The site on this RimI-like acetylase from Actinomycetes posed a mixed chemical problem: its tryptophan and tyrosine rings lay among basic, acidic and neutral polar side chains. A binder had to cover nonpolar surface without leaving nearby charges and hydrogen-bonding groups unpaired. All structures and outcomes here were predicted by a structural model and, though plausible, were not tested experimentally.

Target sequence: MVHVREMDEADIEAVSTIRVRGWQAAYAGIVPQTYLDAMTVEGDAGQRRQWFSQPGRKSRDLVELGDRGPVGWISFGPYRGEMPGLERVGEVYALYISPDLIGQGIGRTLLGEAHAQMKGQGFETSALWVLCDNQRARRFYERAGYQAGEGAQDEVYDGITLRELRYQRVL

Starting nanobody, numbered sequentially rather than by an antibody scheme: QVQLVESGGGLVQAGDSLRLSCAASGRTLSTYAMGWFRQAPGKERERVASIFTNTGITDYADSVKGRFTISRDNAKRTLYLQMNTLKPEDTAVYYCAADRNLLWDYWGQGTQVTVSS

Predicted structure:
């Protein structure tokens, strides 16, 4: 039975494992290998403990459980920055699945739960950023009802500039 | 490439004020939060203050509440830390940080603040 619940502090190492391994698998050939090789679970988890415990944090984090703990993680909350002409905009900040379990509907389940919670919090639009060269993620979000808008930005990874596109959908 | 560059540190006497600045260079980040951290000799780095960019909500370590104020000028892409009523225990290297992936991913090189009695 699929089980999605709110992340707690006990999940931090598992979530960091999902994120680090997810990046290394998903972005090979897109993000510089030097950047990916520098990621460690220990480093990610250490910083995540400081981040997760902050008073005033408005992000929500959900995990999907497998038989030995979290196998997927989504983080969402208020849109970062400004969105001219729209109000009540939420953002999916991160969605990662253990690489061995990709294609089993975990991402769709987590995203559906996040959208329901975003709607319950009063958000009317969901936005997210996806690397232009990440075709798999772009198709996933398009199937989930997202469309690329006019927003674009550049991000630098170890000296290499990559383009991100803002995707949006009505909730 | 985003670079965070701190300035405004120095040697001051107890009771003095100092304002730190952190300039972000490069393209504007979509950040959830920015913050100031400090590290005294022999101690772990600690968060001093943070600000959530979308809500403006600020938070402070207990040791600096009422004395320090964090603020941000979005047009200049500059983060500030106003430090009033400085004490010798505020002596540290102060770092600016910003999130990208819901972690403090970007860090400056630090600026030294030394408060003598």
């Amino acid at each position: 039975m699929v089980h999605v619940r709110e992340m707690d502090e006990a999940d931090i190492e598992a979530v960091s494992t999902i994120r680090v391994r997810g990046w290394q698998a998903a972005y090979a050939g897109i993000v510089p290998q030097t950047y990916l090789d520098a990621m460690t679970v220990e480093g990610d988890a250490g910083q995540r403990r400081q981040w997760f415990s902050q008073p005033g944090r408005k992000s929500r984090d959900l995990v999907e459980l497998g038989d030995r703990g979290p196998v997927g993680w989504i983080s969402f909350g208020p849109y970062r920055g400004e969105m001219p002409g729209l109000e009540r905009v939420g953002e999916v900040y991160a969605l990662y699945i253990s690489p061995d379990l990709i294609g089993q509907g975990i991402g769709r389940t987590l995203l559906g739960e996040a959208h329901a919670q975003m709607k319950g919090q009063g958000f009317e639009t969901s936005a997210l950023w996806v690397l232009c060269d990440n075709q798999r993620a772009r198709r996933f979000y398009e199937r989930a009802g997202y469309q690329a808008g006019e927003g674009a930005q550049d991000e630098v990874y170890d000296g290499i500039t990559l383009r991100e596109l803002r995707y949006q959908r009505v909730l | 490439q985003v670079q965070l560059v701190e300035s405004g540190g120095g040697l001051v006497q107890a009771g003095d004020s100092l304002r730190l600045s952190c300039a972000a260079s490069g393209r504007t980040l979509s950040t959830y939060a920015m913050g100031w951290f400090r590290q005294a000799p022999g101690k772990e780095r600690e968060r001093v203050a943070s600000i959530f960019t979308n809500t403006g909500i600020t938070d402070y370590a207990d040791s600096v509440k009422g004395r320090f104020t964090i603020s941000r000028d979005n047009a200049k892409r500059t983060l500030y830390l106003q430090m009033n009523t400085l004490k010798p225990e505020d002596t540290a290297v102060y770092y600016c940080a910003a999130d990208r992936n819901l972690l403090w991913d970007y860090w400056g090189q630090g600026t030294q603040v030394t408060v003598s009695s």

Initially, all three binding loops (CDR1, CDR2 and CDR3) reached the target. Binder Tyr32, Ala33, Asp99, Leu102 and Trp104 gathered around target Trp51, while binder Phe52 rested on the target loop running from Gln54 to Ser59.

The variant Thr55Asp/Trp104Tyr was predicted to bind better than the start. In CDR2, Asp55 formed a salt bridge with target Lys58, where threonine had lacked a steady partner. In CDR3, Tyr104 lost tryptophan's backbone hydrogen bond to target Gln47, but stayed against target Trp51 and hydrogen-bonded to target Gln54. Either replacement could have contributed, and both were carried forward.

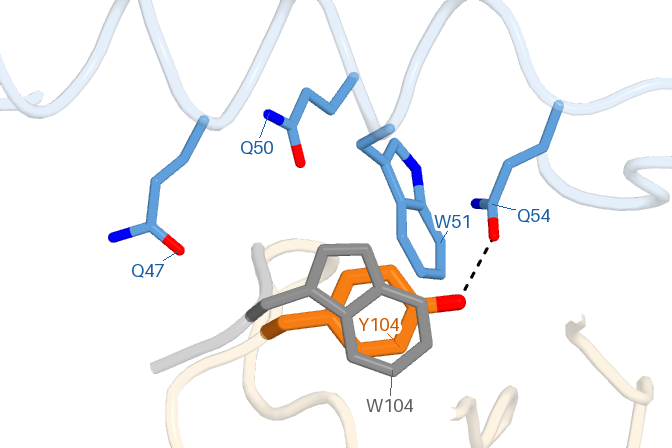
Trp104Tyr is shown with the old side chain gray, the new one orange, and target Gln47, Gln50, Trp51 and Gln54 blue. Each close-up shows one of several predicted models, with close polar atoms joined by dashes; the text counts only contacts that most of the models share.

Arg27Leu, in CDR1, scored about level with the best design so far and was not kept. Arginine's polar contacts with target Gln153, Asp154 and Glu155 disappeared, perhaps offset by binder Thr28 reaching target Glu155 and binder Leu29 meeting target Trp129.

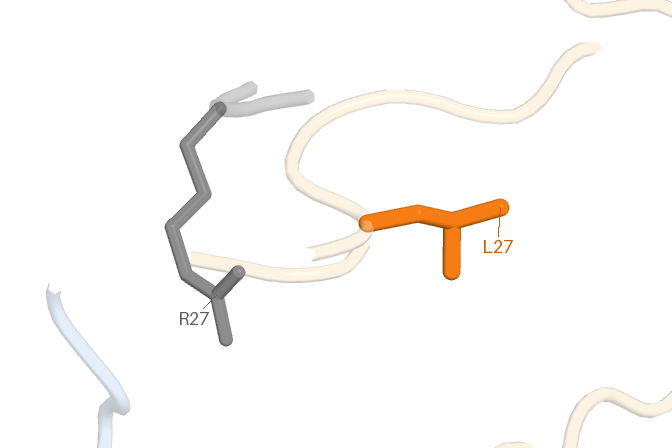
Arg27Leu is shown with the earlier binder overlaid on the new pose.

Asp55Gly was expected to hurt binding. Removing the carboxylate eliminated the salt bridge to target Lys58, and binder Tyr32 lost contacts too. This single replacement supported a role for Asp55, although glycine's flexibility might also have mattered.

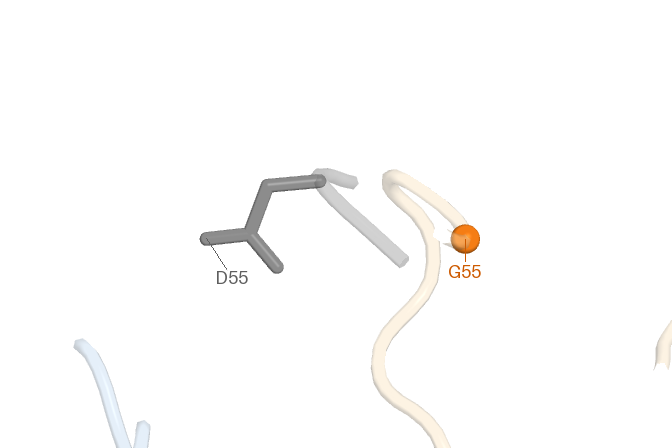
Asp55Gly is shown with the earlier binder overlaid on the new pose.

Leu103Gln/Tyr104Thr scored far below the best design so far. Leu103 had rested against target Gln47 and Arg48, and Tyr104 against target Trp51 and Gln54. The variant could not be placed reliably, so loss of nonpolar CDR3 surface was only a possible cause.

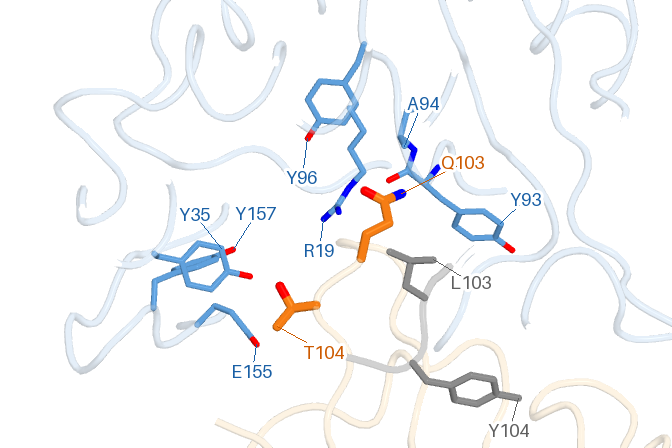
Leu103Gln/Tyr104Thr is overlaid on the earlier pose, with target Arg19, Tyr93, Glu155 and Tyr157.

Arg100Thr/Tyr104Thr was predicted to bind much worse, and its orientation was uncertain. It removed both the CDR3 arginine that had paired with target Glu155 and Glu164 and the ring at position 104. Tyr104Thr was shared with the preceding variant but was never tested alone.

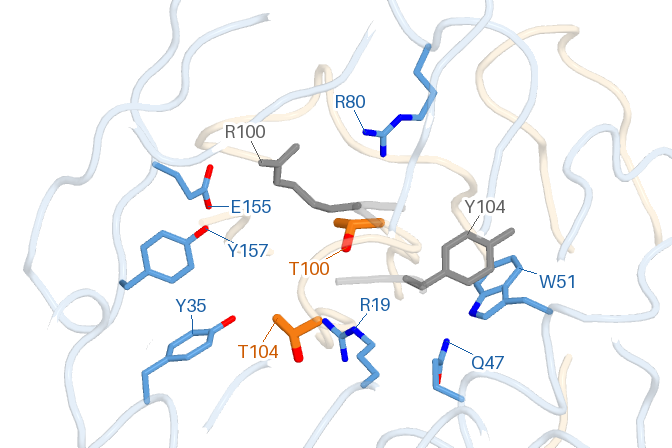
Arg100Thr/Tyr104Thr appears with target Gln47, Trp51, Arg80 and Glu155.

Thr31Lys/Asp55Glu scored below the best design so far. In CDR1, Lys31 put a positive charge near target Arg80, which threonine had only grazed. Glu55 remained acidic but made only marginal contact with target Lys58. Charge repulsion and an overlong acid were both plausible causes.

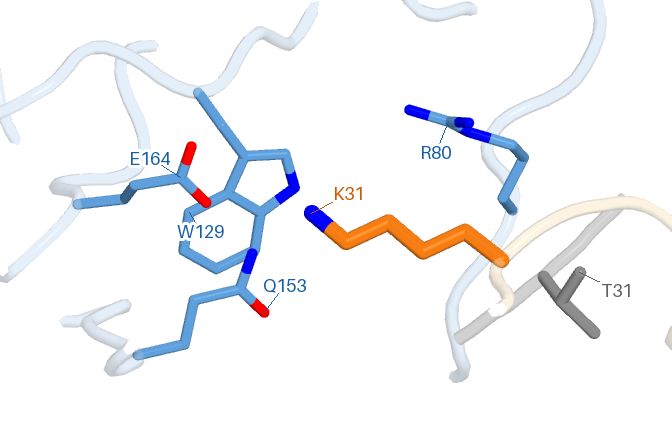
Thr31Lys appears with target Arg80, Trp129, Gln153 and Glu164.

For Ala33His/Asn54Arg, predicted binding was far worse, with no dependable placement. Binder Ala33 had touched target Trp51, and binder Asn54 target Pro78. The larger side chains may have crowded these CDR1 and CDR2 contacts.

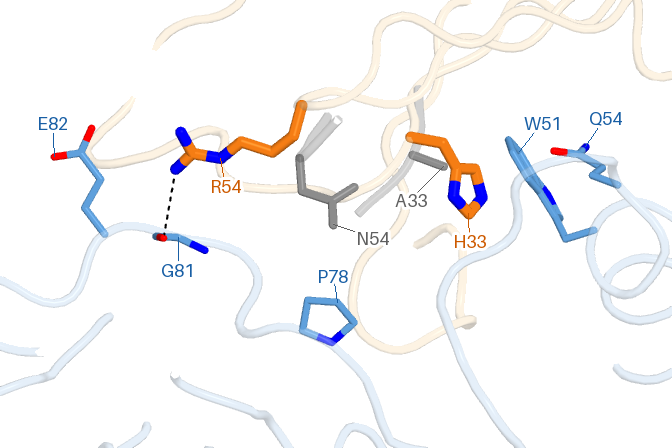
Ala33His/Asn54Arg is drawn with target Trp51, Gln54 and Pro78.

Phe52Leu/Tyr106Val left predicted binding essentially unchanged and was not adopted. Leu52 kept phenylalanine's contact with target Gly56 but not Arg57, while Val106 in CDR3 gave up a hydrogen bond to target Glu155. New contacts elsewhere, including binder Arg100 with the backbone of target Val156, may have compensated.

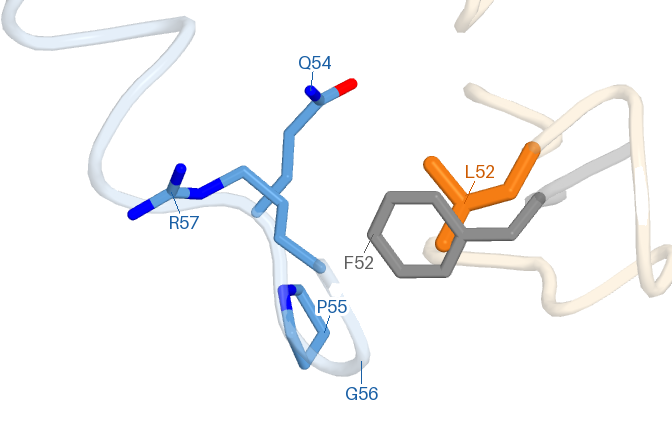
Phe52Leu is drawn with target Gln54, Pro55, Gly56 and Arg57.

Asp59Glu/Asn101Val was expected to hurt binding severely. In CDR2, Asp59 had lain against target Pro55, while Asn101 in CDR3 had only brushed target Arg19, Trp23, Arg80 and Tyr93. No reliable complex emerged, and these modest contacts did not explain so large a loss.

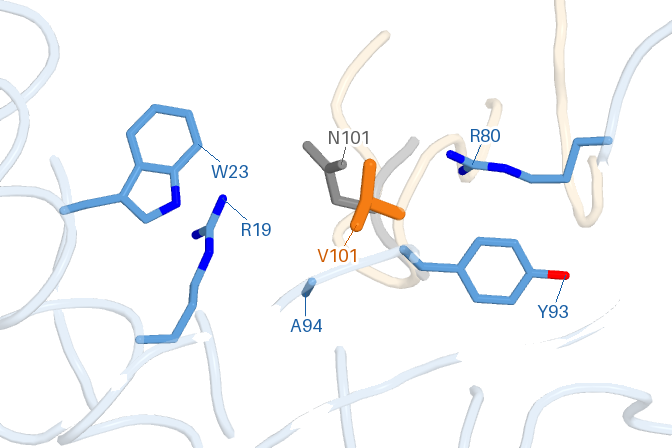
Asn101Val is shown with target Arg19, Trp23, Arg80 and Tyr93.

Asp99Glu/Tyr106Arg scored above the best design so far, and both CDR3 replacements were carried forward. Like aspartate, Glu99 touched target Trp51 and paired with target Arg80. Arg106 turned a hydrogen bond with target Glu155 into a salt bridge. Improved charge pairing was a reasonable explanation, though neither replacement was isolated.

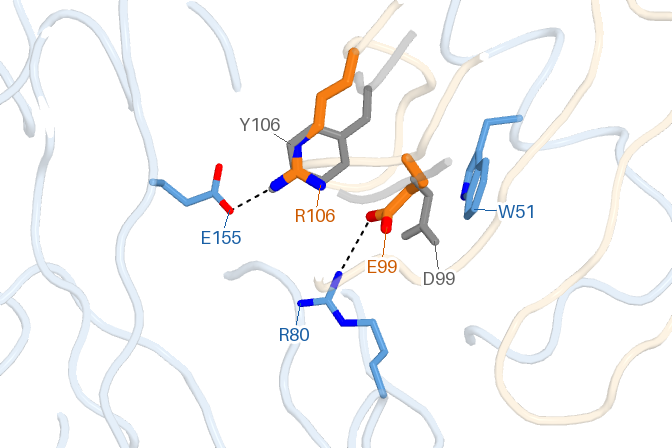
Asp99Glu/Tyr106Arg is shown with target Trp51, Arg80 and Glu155.

Tyr32Phe/Phe52Asp was predicted to bind far worse and could not be positioned with confidence. Phe32 lacked the hydroxyl that had probably bonded to the backbone of target Lys58 and Ser59. Asp52 introduced a charge where a ring had covered target Trp51 and the adjoining loop. Either change could have been costly.

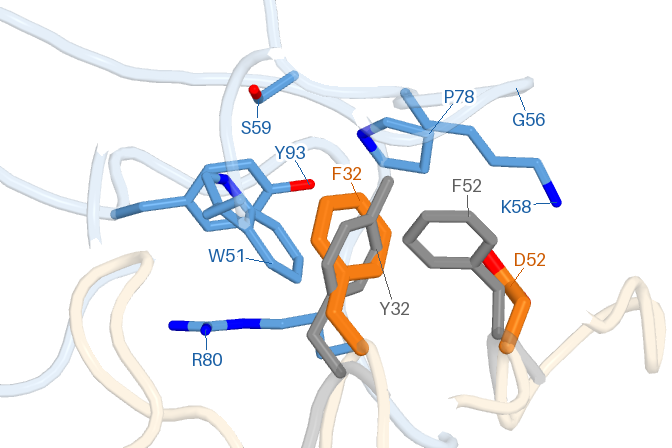
Tyr32Phe/Phe52Asp appears with target Trp51, Gly56, Lys58, Ser59 and Arg80.

Phe52Arg/Ile57Gln scored far below the best design so far, leaving its geometry uncertain. Both original CDR2 side chains had contacted target Gly56. Their replacements sacrificed hydrophobic surface and may have brought positive charge too near target Arg57 and Lys58.

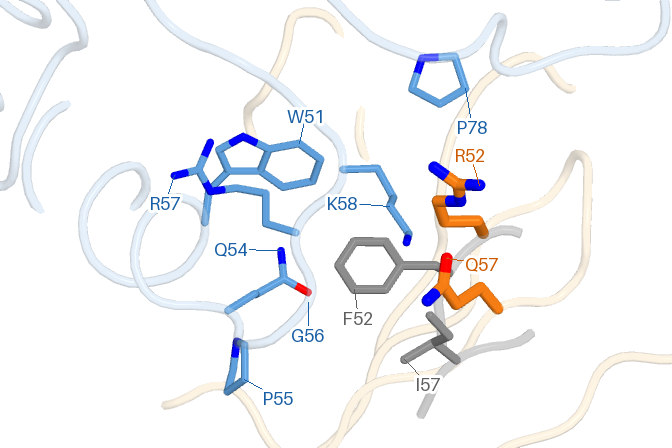
Phe52Arg/Ile57Gln appears with target Trp51, Gly56, Arg57 and Lys58.

With Arg27Tyr/Phe52Gln, binding was predicted to be much worse. Tyr27 preserved arginine's contact with target Asp154, whereas Gln52 held none of phenylalanine's contacts with target Trp51 and the loop. This suggested a need for nonpolar packing at position 52, without excluding a cost from Tyr27.

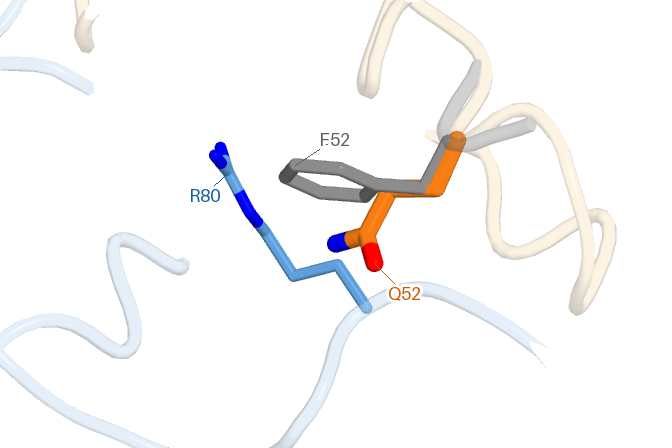
Phe52Gln is drawn with target Arg80, with the earlier binder overlaid on the new pose.

Phe52Ser/Tyr104Asn was expected to hurt. Ser52 retained only target Gly56, and Asn104 exchanged contacts with target Trp51 and Gln54 for a backbone hydrogen bond to target Gln47. The binder shifted and its Glu99 lost the salt bridge to target Arg80, suggesting that one or both rings had helped set its orientation.

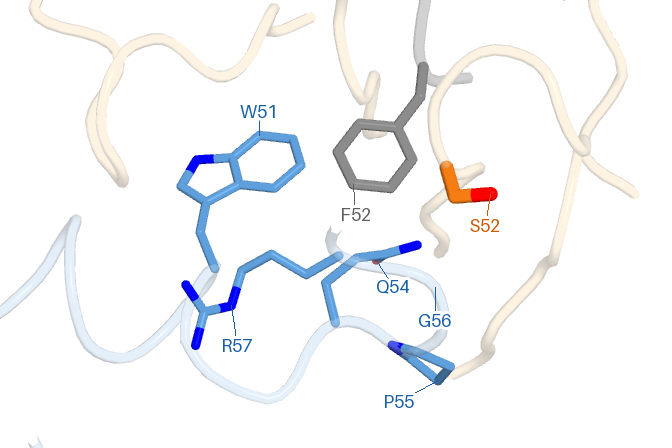
Phe52Ser is drawn with target Trp51, Gln54, Gly56 and Arg57.

Arg100Phe/Tyr104Glu scored far below the best design so far. It removed the charge that had paired with target Glu155 and put an acid in place of the ring on target Trp51. Both were plausible penalties, but the modelled complex was too uncertain to confirm either.

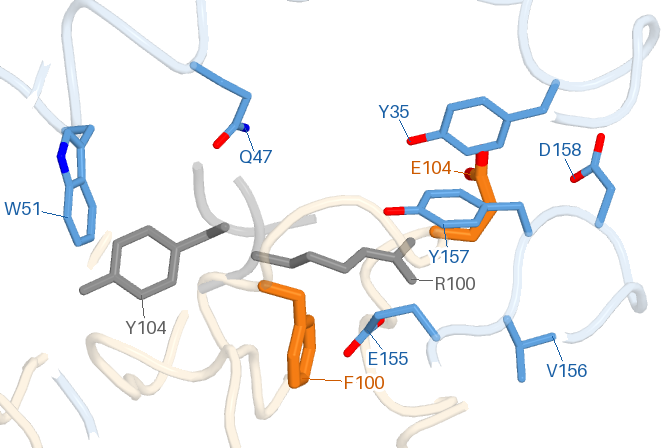
Arg100Phe/Tyr104Glu is overlaid on the earlier pose, with target Trp51, Glu155, Tyr157 and Asp158.

Leu102Gln, in CDR3, was predicted to bind better and was carried forward. Glutamine kept leucine's packing against target Trp73 and Tyr93, reached target Ser75, and added backbone hydrogen bonds to target Arg48 and Trp51. Binder Ser30 also gained a hydrogen bond to the backbone of target Arg80. The longer, polar side chain may have seated the loop better in this partly polar pocket.

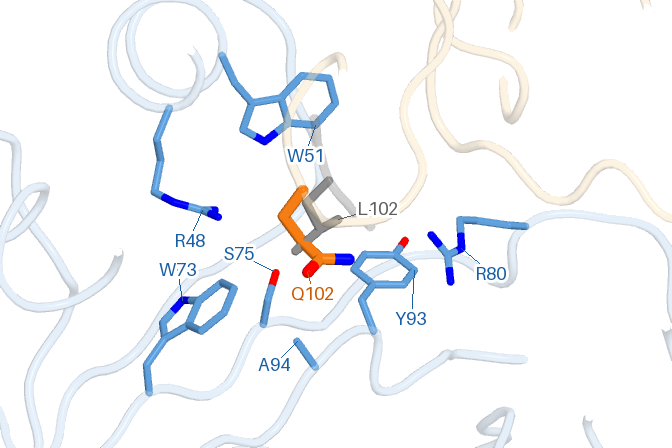
Leu102Gln is shown with target Arg48, Trp51, Trp73, Ser75 and Tyr93.

Tyr32Trp/Arg106Tyr was expected to hurt binding greatly. Trp32 gained a hydrogen bond to target Tyr93 but lost tyrosine's contact with target Trp51 and its bonds to the backbone of target Lys58 and Ser59. Tyr106 reduced the salt bridge with target Glu155 to a hydrogen bond. Losses at either position could have been responsible.

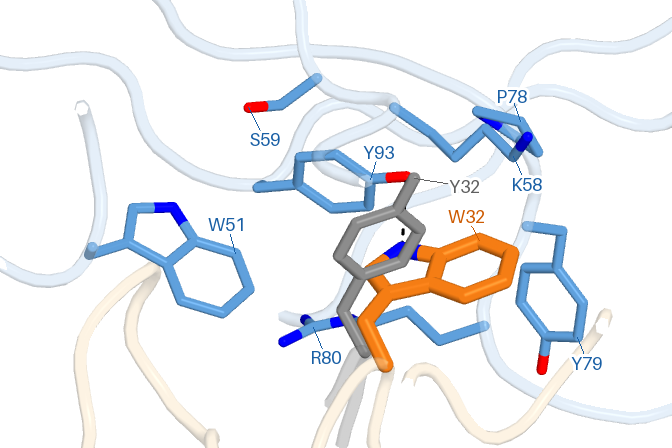
Tyr32Trp is shown with target Trp51, Lys58, Ser59, Arg80 and Tyr93.

The best design overall was Thr55Asp/Asp99Glu/Leu102Gln/Trp104Tyr/Tyr106Arg. It was predicted to bind far better than the start, with moderate confidence in the modelled interface.

Final sequence: QVQLVESGGGLVQAGDSLRLSCAASGRTLSTYAMGWFRQAPGKERERVASIFTNDGITDYADSVKGRFTISRDNAKRTLYLQMNTLKPEDTAVYYCAAERNQLYDRWGQGTQVTVSS

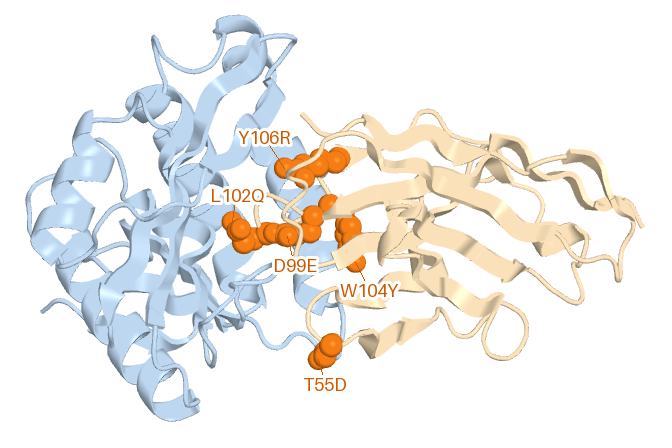
The final complex is shown with the target pale blue, the binder pale orange and the side chains that differ from the start as orange spheres.

Overall, the predictions favored a binder that packed around target Trp51 and its adjoining loop, using tyrosines at positions 32 and 104 and a hydrophobic residue at 52, either phenylalanine or possibly leucine. Glutamine was preferred to leucine at 102, beside target Trp73, Ser75 and Tyr93. Around this core they favored complementary charges, pairing binder Asp55, Glu99, Arg100 and Arg106 with target Lys58, Arg80, Glu164 and Glu155, respectively. Single replacements supported Asp55 and Gln102 directly, while the other preferences were inferred from paired changes. With that caveat, the predictions argued against polar residues at 52, losing the ring at 104, replacing Tyr32 or Arg100, enlarging binder residues 33 and 54, and adding positive charge beside target Arg80.